Q: What chemical problem does this site pose?

A: It combines greasy side chains on a helix with a neighbouring strand that offers backbone hydrogen bonds and alternates acidic and hydrophobic residues. A binder has to cover the nonpolar surface while satisfying the polar groups beside it. The target is the cytotoxic translational repressor of an alphaproteobacterial toxin-antitoxin stability system, or possibly one domain of it, and the binder is a nanobody. Every structure and every effect on binding here is a computational prediction, not a measurement.

Q: These are the sequences, numbered sequentially rather than by an antibody scheme.

Target: MQPKKAKAIMDAINKFAAAPNAKHNNVAALNNVSGGFRLRIGDWRASFTLDADAGDVDVFEISPRGGAYR

Starting nanobody: QVQLVESGGGSVQAGGSLRLSCAASGYTGDLLSMGWFRQAPGKEREGVAALSTFTGSTYYADSVKGRFTVSLDNAKNTVYLQMNSLKPEDTALYYCAASRRWSNRLLRPEIYDYWGQGTQVTVSA

Predicted complex (target, then binder):
Amino acid sequence: MQPKKAKAIMDAINKFAAAPNAKHNNVAALNNVSGGFRLRIGDWRASFTLDADAGDVDVFEISPRGGAYR
Amino acid sequence: QVQLVESGGGSVQAGGSLRLSCAASGYTGDLLSMGWFRQAPGKEREGVAALSTFTGSTYYADSVKGRFTVSLDNAKNTVYLQMNSLKPEDTALYYCAASRRWSNRLLRPEIYDYWGQGTQVTVSA
């Protein structure tokens, strides 16, 4: 069940992917995942890889309760 | 952890329709993608149609656009492939696949972790 928050998460990932070298306070690089990042928006956390040369985005984790509330 | 069971395959005359079903069981809550692939004898497996369980977006191979529709029934954890206007070249073994990942290239088989056994579709001229 992926409610209306899916659009917000994808928009945030696309915003990061369009300018990965800009300042993104809601994004952190993942140390052990090459090209990997973690993004927070609202009560959601998404982990993904970006291959900027190929234009590939692979999302491998979405946590609807990631750290905001347990 | 996830089992996928296809059904609905069979034989049909060209121009006919079939609806394939794929029931997912086991733990399915973190699945982000589901899709249909096919393989004809002597050919490589190719992506047919896929959807994101996360965004609801659908993706189709050019060869099936306008004829095939992929859909998801969340309540039953079941994905469907409605195949209309079938052609002999659609003859293949059809596989359901699922992934805990999403990609902007959802018809690539390498992102899929779980696969069904396949259901045969045969389209006679």
């Amino acid at each position: 069940m992926q409610p209306k928050k899916a659009k917000a998460i994808m928009d945030a990932i696309n915003k990061f992917a369009a300018a990965p070298n800009a300042k993104h306070n809601n994004v952190a690089a993942l140390n052990n995942v090459s090209g990997g990042f973690r993004l927070r928006i609202g009560d959601w956390r998404a982990s993904f890889t970006l291959d900027a040369d190929a234009g590939d985005v692979d999302v491998f984790e979405i946590s609807p309760r990631g750290g905001a509330y347990r | 952890q996830v089992q996928l069971v296809e059904s609905g395959g069979g034989s049909v005359q060209a121009g006919g329709s079939l609806r394939l079903s794929c029931a997912a069981s086991g733990y399915t809550g973190d699945l982000l993608s589901m899709g249909w692939f096919r393989q004809a004898p002597g050919k490589e497996r190719e992506g047919v149609a896929a959807l994101s369980t996360f965004t609801g977006s659908t993706y189709y191979a050019d060869s099936v656009k306008g004829r095939f529709t992929v859909s998801l029934d969340n309540a039953k954890n079941t994905v469907y492939l409605q195949m209309n206007s079938l052609k002999p070249e659609d003859t293949a073994l059809y596989y359901c696949a699922a992934s805990r990942r999403w990609s902007n290239r959802l018809l690539r088989p390498e992102i899929y972790d779980y696969w069904g056994q396949g259901t045969q579709v045969t389209v006679s001229a």

Each variant changes the baseline, the best design so far. Where does the nanobody sit initially?

A: Its CDR3 runs along the target's strand from Gly55 to Phe60. CDR2 covers the target's helix at Ile9 and Met10, and Leu32 in CDR1 rests on the target's Ile62.

Q: Do phenylalanine 54 to tryptophan and threonine 55 to serine, both in CDR2, leave binding better or worse?

A: Better, by prediction, and both are carried forward. Trp54 keeps phenylalanine's contacts with the target's Ile9, Met10 and Ile62 and adds Met1 and Ala6. Ser55 only grazes the target's Ala6 and Met10, where threonine lay against Met10, and the binder's Leu32 gains the target's Val59. The larger ring plausibly covers more nonpolar surface, but the two substitutions share the credit.

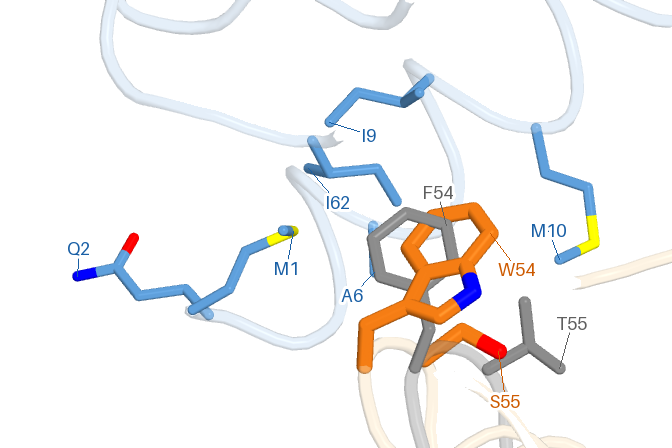
Phenylalanine 54 to tryptophan and threonine 55 to serine near the target's Met1, Ala6, Ile9, Met10 and Ile62, with old side chains gray, new ones orange and target residues blue. Throughout, dashed lines are the polar contacts of just the one model drawn; the description keeps to bonds found in a majority of the models.

Q: Is serine 103 to alanine, in CDR3, a favourable change?

A: No, it is predicted to be unfavourable. Ser103 hydrogen-bonds to the target's Asp58 and the backbone of Val57. Alanine has no hydroxyl to do so, which may be why the model cannot place this variant reliably.

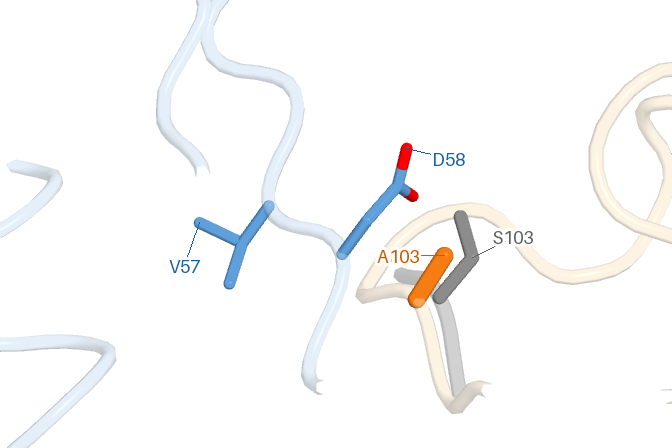
Serine 103 to alanine beside the target's Val57 and Asp58.

Q: How does serine 52 to glycine, in CDR2, compare with the baseline?

A: It outperforms it in predicted affinity, and Gly52 joins the baseline. Neither residue makes lasting contact with the target, so contacts do not explain the gain. Glycine might let the loop settle differently, but that is conjecture.

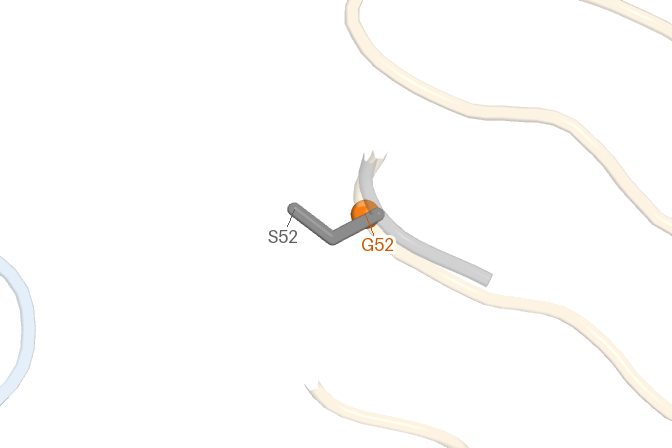
Serine 52 to glycine, with no target residue near enough to draw.

Q: How would tryptophan 102 to phenylalanine with asparagine 104 to leucine change engagement?

A: They greatly weaken predicted engagement, leaving no dependable pose. In CDR3, Trp102 lies against the target's Met10 and Val59 and pairs backbones with Val59. Asn104 pairs with the target's Val57, while its side chain hydrogen-bonds to the backbone of Gly55 and Val57. Phenylalanine covers less surface and leucine lacks the amide, so either could be responsible.

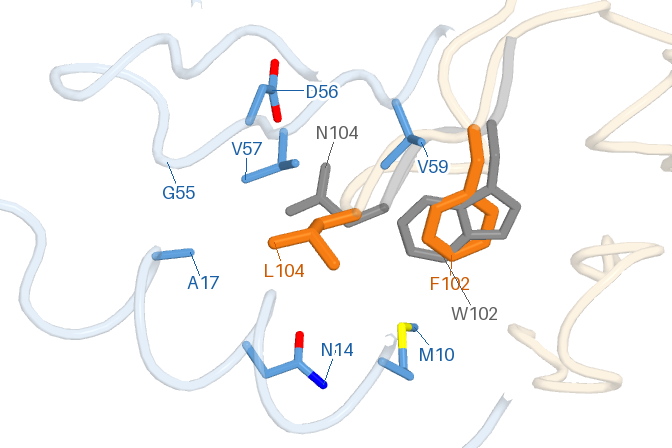
Tryptophan 102 to phenylalanine and asparagine 104 to leucine near the target's Met10, Gly55, Asp56, Val57 and Val59.

Q: Up, down or flat for arginine 105 to tyrosine, in CDR3?

A: Predicted binding goes down. Tyrosine keeps a hydrogen bond to the backbone of the target's Ala54, but merely rests against Asp56, where arginine forms a salt bridge. The binder's Arg108 also replaces Arg101 in pairing with the target's Asp58. This acidic stretch seems to prefer a positive charge at 105.

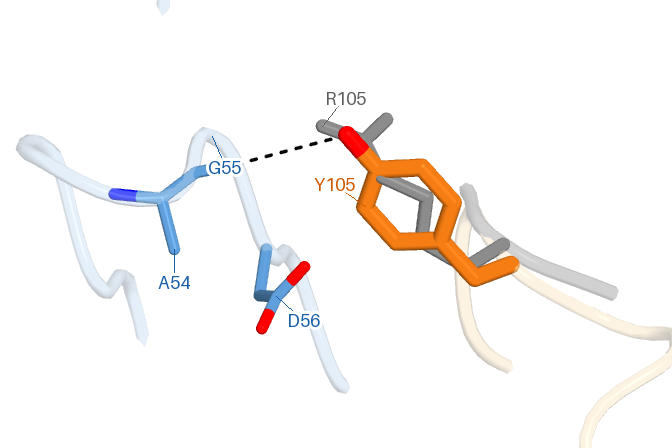
Arginine 105 to tyrosine beside the target's Ala54, Gly55 and Asp56.

Q: Is binding better or worse with leucine 32 to threonine and arginine 100 to tyrosine?

A: Far worse, as modelled, with no reliable placement. Leu32 now sits against the target's Val59 and Phe60, which Arg100 in CDR3 only brushes. Smaller, more polar threonine may cover them poorly, though the tyrosine could also interfere.

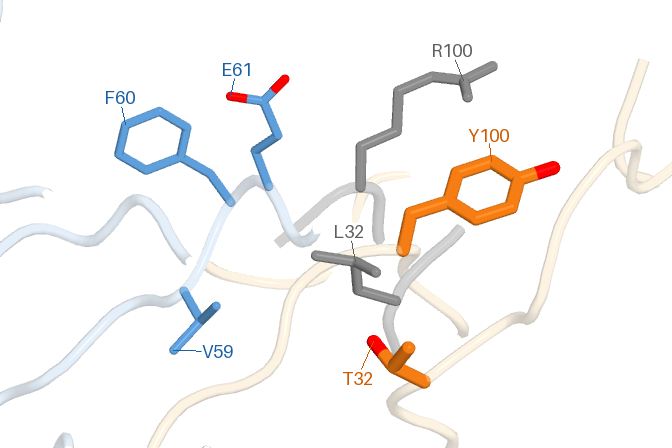
Leucine 32 to threonine and arginine 100 to tyrosine near the target's Val59, Phe60 and Glu61.

Q: Are leucine 32 to arginine and arginine 100 to serine favourable?

A: No, the prediction is strongly unfavourable, and the pose is uncertain. Arginine would bring a charge to the target's hydrophobic Val59 and Phe60, a likely mismatch, but its effect cannot be separated from shortening residue 100.

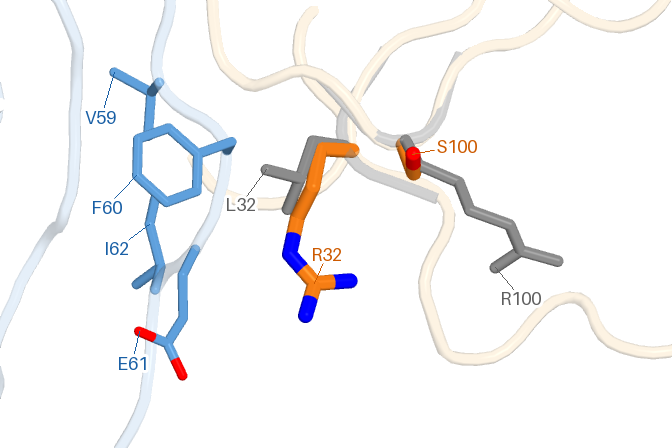
Leucine 32 to arginine and arginine 100 to serine, overlaid on the baseline pose near the target's Val59 to Ile62.

Q: How do serine 55 to methionine and arginine 105 to methionine compare with the baseline?

A: They fall far short in predicted affinity, and no clear complex emerges. Met105 cannot form a salt bridge with the target's Asp56, while Met55 may crowd the target's helix at Ala6 and Met10, which serine just skims.

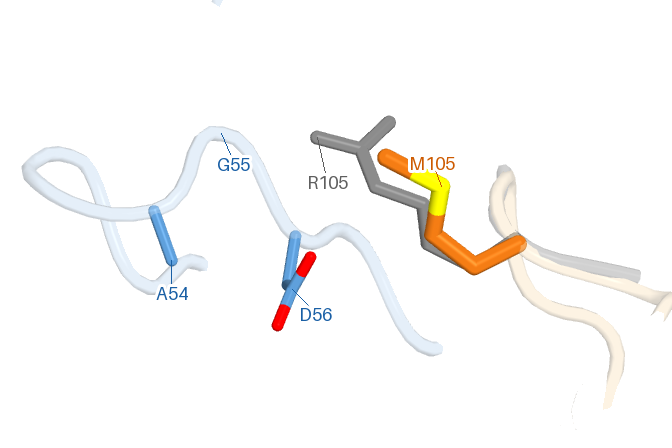
Arginine 105 to methionine beside the target's Ala54, Gly55 and Asp56.

Q: What do serine 55 to glycine and asparagine 104 to leucine do to engagement?

A: They are expected to weaken it sharply, with no trustworthy pose. Ser55 has little contact to lose, whereas leucine removes the amide that binds the target's backbone at Gly55 and Val57. Both variants with Leu104 fare badly, which casts suspicion on it without isolating it.

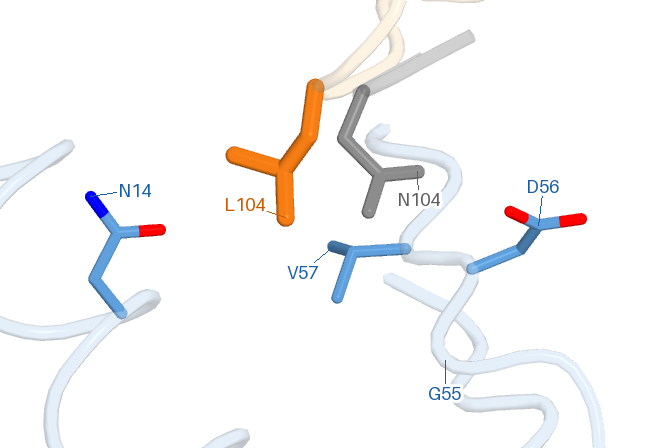
Asparagine 104 to leucine near the target's Asn14, Gly55, Asp56 and Val57.

Q: Up, down or flat for serine 103 to alanine, now with Gly52 present?

A: Down, in the prediction. This time there is a pose, and alanine makes only glancing contact with the target's Val57 and Asp58. The hydroxyl's hydrogen bonds are gone, apparently without compensation.

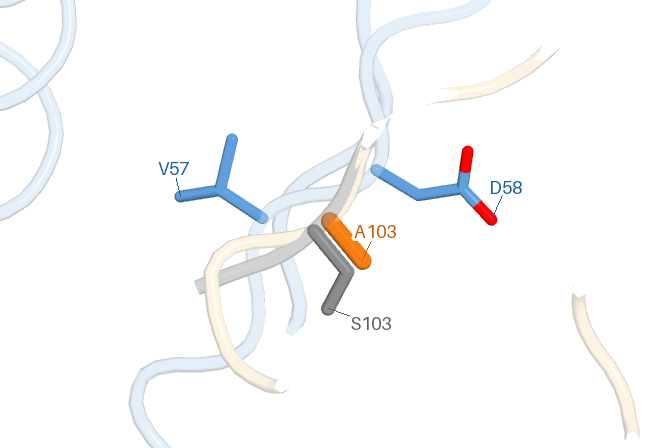
Serine 103 to alanine next to the target's Val57 and Asp58.

Q: With arginine 100 to serine and arginine 105 to tyrosine, does the nanobody hold the target more or less tightly?

A: Much less tightly, by prediction. Ser100 brushes the target's Val59 and Phe60 as arginine does. Tyr105 rests on the target's Asp56, with neither the salt bridge nor the hydrogen bond to Ala54. The drop exceeds that of Tyr105 alone, so Arg100 may matter more than its light contacts suggest.

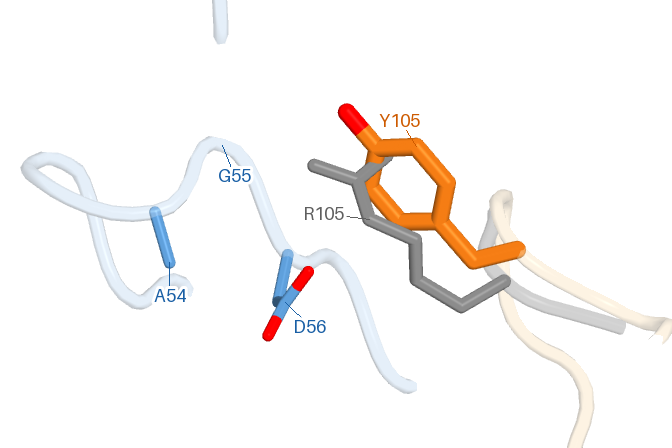
Arginine 105 to tyrosine next to the target's Ala54, Gly55 and Asp56.

Q: Is arginine 101 to isoleucine with serine 103 to alanine a favourable change?

A: Yes, it is predicted to be favourable, and both enter the baseline. Ile101 gives up arginine's salt bridge with the target's Asp58 but packs against Asp58 and Phe60, while Ala103 again loses the hydroxyl's bonds. The binder's Arg105 now bridges both Asp56 and Asp58 of the target and hydrogen-bonds to the backbone of Val57 instead of Ala54. The binder's Arg108 lets go of Asp56.

Since Ala103 alone is unfavourable, the gain probably depends on Ile101, by itself or in combination. The pair may free Asp58 for Arg105.

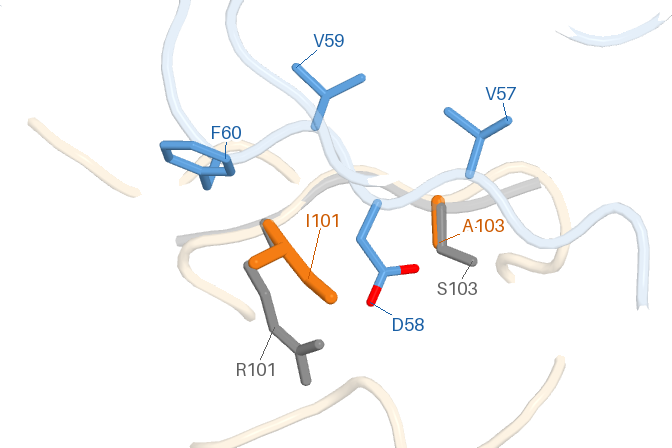
Arginine 101 to isoleucine and serine 103 to alanine along the target's Val57 to Phe60.

Q: How do leucine 32 to glutamine and tryptophan 54 to phenylalanine compare with the baseline?

A: They fall well below it in predicted affinity, and the model finds no convincing pose. Glutamine puts a polar amide by the target's Val59 and Phe60, and phenylalanine probably gives up tryptophan's reach to Met1 and Ala6. Either could erode the hydrophobic contact.

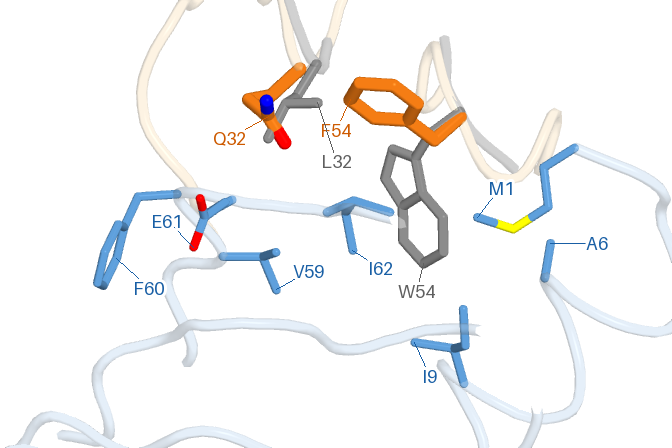
Leucine 32 to glutamine and tryptophan 54 to phenylalanine, overlaid on the baseline pose near the target's Met1, Ala6, Ile9 and Val59 to Ile62.

Q: How would leucine 32 to tyrosine and arginine 105 to glutamine change engagement?

A: Modelled engagement weakens greatly, and the placement is unresolved. Neutral glutamine cannot replace the salt bridges to the target's Asp56 and Asp58, and tyrosine may be too bulky for leucine's place on Val59 and Phe60.

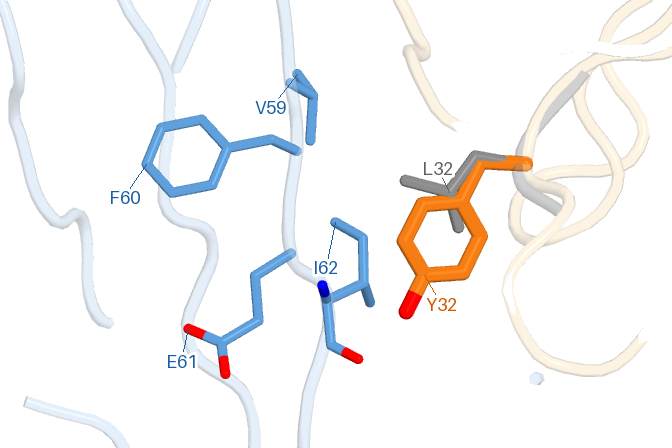
Leucine 32 to tyrosine, overlaid on the baseline pose near the target's Val59 to Ile62.

Q: Up, down or flat for serine 55 to threonine?

A: Steeply down, by prediction, with no secure pose. Serine's faint contact with the target's Ala6 and Met10 does not explain this. The starting design accommodates threonine, so perhaps its extra methyl fits poorly only alongside later substitutions such as Trp54.

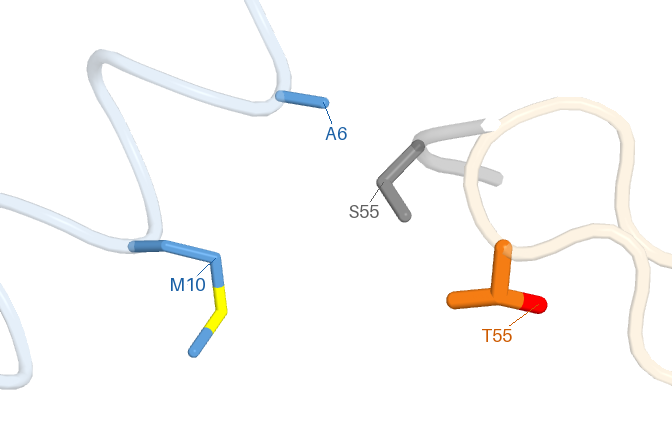
Serine 55 to threonine beside the target's Ala6 and Met10.

Q: Is binding better or worse with tryptophan 102 to tyrosine?

A: Far worse, as predicted. Tyrosine loses the target's Met10 and lies along Val59 to Ile62, pairing backbones with Ile62 instead of Val59. The binder's Leu32 also loses the target's Val59. This shift suggests that tryptophan's larger ring helps hold CDR3 in register with the strand.

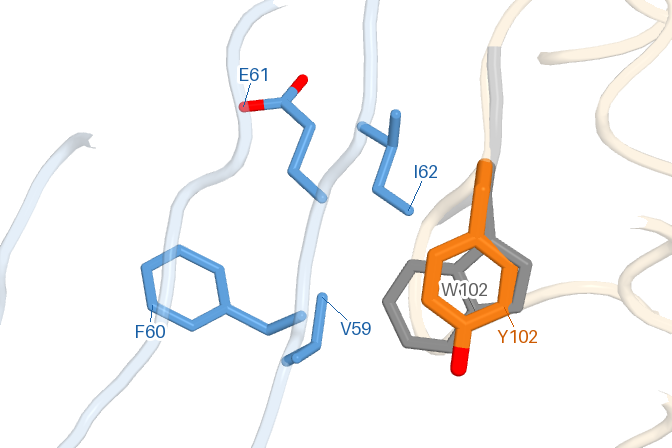
Tryptophan 102 to tyrosine near the target's Val59 to Ile62, with the old binder overlaid on the new pose.

Q: Are tryptophan 54 to lysine and asparagine 104 to lysine favourable?

A: No, they are computed to be highly unfavourable, without a credible pose. One lysine replaces a broad ring on the target's nonpolar patch around Ile9 and Met10. The other is probably too long to reproduce asparagine's bonds to the target's backbone, despite the acidic Asp56 nearby.

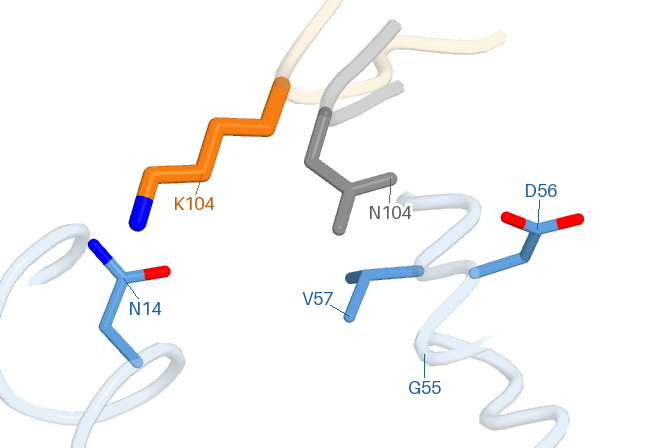
Asparagine 104 to lysine, overlaid on the baseline pose near the target's Asn14, Gly55, Asp56 and Val57.

Q: How do leucine 32 to isoleucine and isoleucine 101 to aspartate compare with the baseline?

A: They fall far short in expected affinity, with no settled pose. Asp101 would put a negative charge beside the target's Asp58 and reduce the packing on Phe60. That seems the likelier cause, though isoleucine's different branching could also disturb the fit at 32.

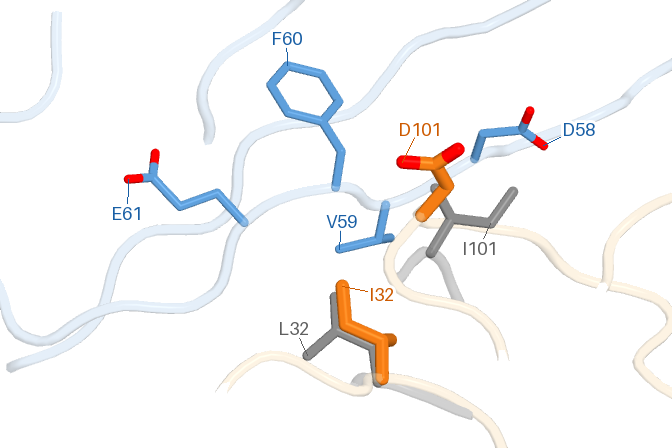
Leucine 32 to isoleucine and isoleucine 101 to aspartate, overlaid on the baseline pose near the target's Asp58 to Glu61.

Q: Which design is best overall?

A: The one carrying Gly52, Trp54, Ser55, Ile101 and Ala103. Its predicted binding is far better than that of the starting nanobody, and its interface is modelled with confidence.

Its sequence is: QVQLVESGGGSVQAGGSLRLSCAASGYTGDLLSMGWFRQAPGKEREGVAALGTWSGSTYYADSVKGRFTVSLDNAKNTVYLQMNSLKPEDTALYYCAASRIWANRLLRPEIYDYWGQGTQVTVSA

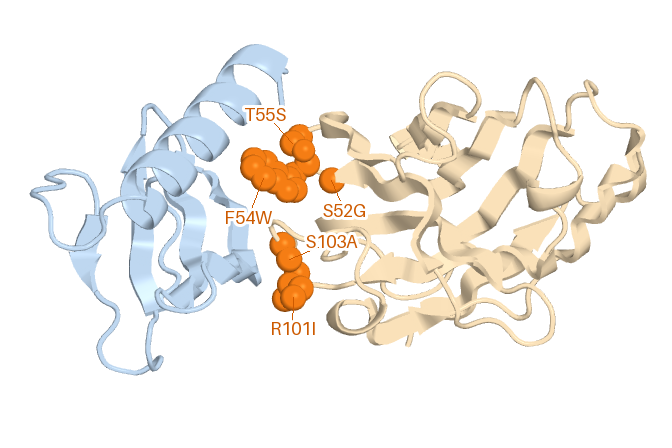
The whole final complex, with the target pale blue, the binder pale orange and side chains that differ from the start as orange spheres.

Q: What does this target want from a binder?

A: The predictions favour broad hydrophobic cover beside precise strand pairing. Trp54 spans the target's Met1, Ala6, Ile9, Met10 and Ile62, and Trp102 lies on Met10 and Val59. Aliphatic Leu32 and Ile101 meet the target's Phe60. Along the strand, the backbones of residues 102 and 104 pair with the target's Val59 and Val57, Asn104 adds a short amide, and Arg105 supplies positive charge for Asp56 and Asp58. Gly52 and Ser55 are favoured for reasons the contacts leave unclear, and Ala103 only together with Ile101.

The predictions argue against a smaller ring at 102, a neutral residue at 105, threonine at 55 in the final setting, and removing the hydroxyl at 103 on its own. Less certainly, since these come only in pairs, they discourage replacing Leu32, Trp54, Arg100 or Asn104, or placing an acid at 101.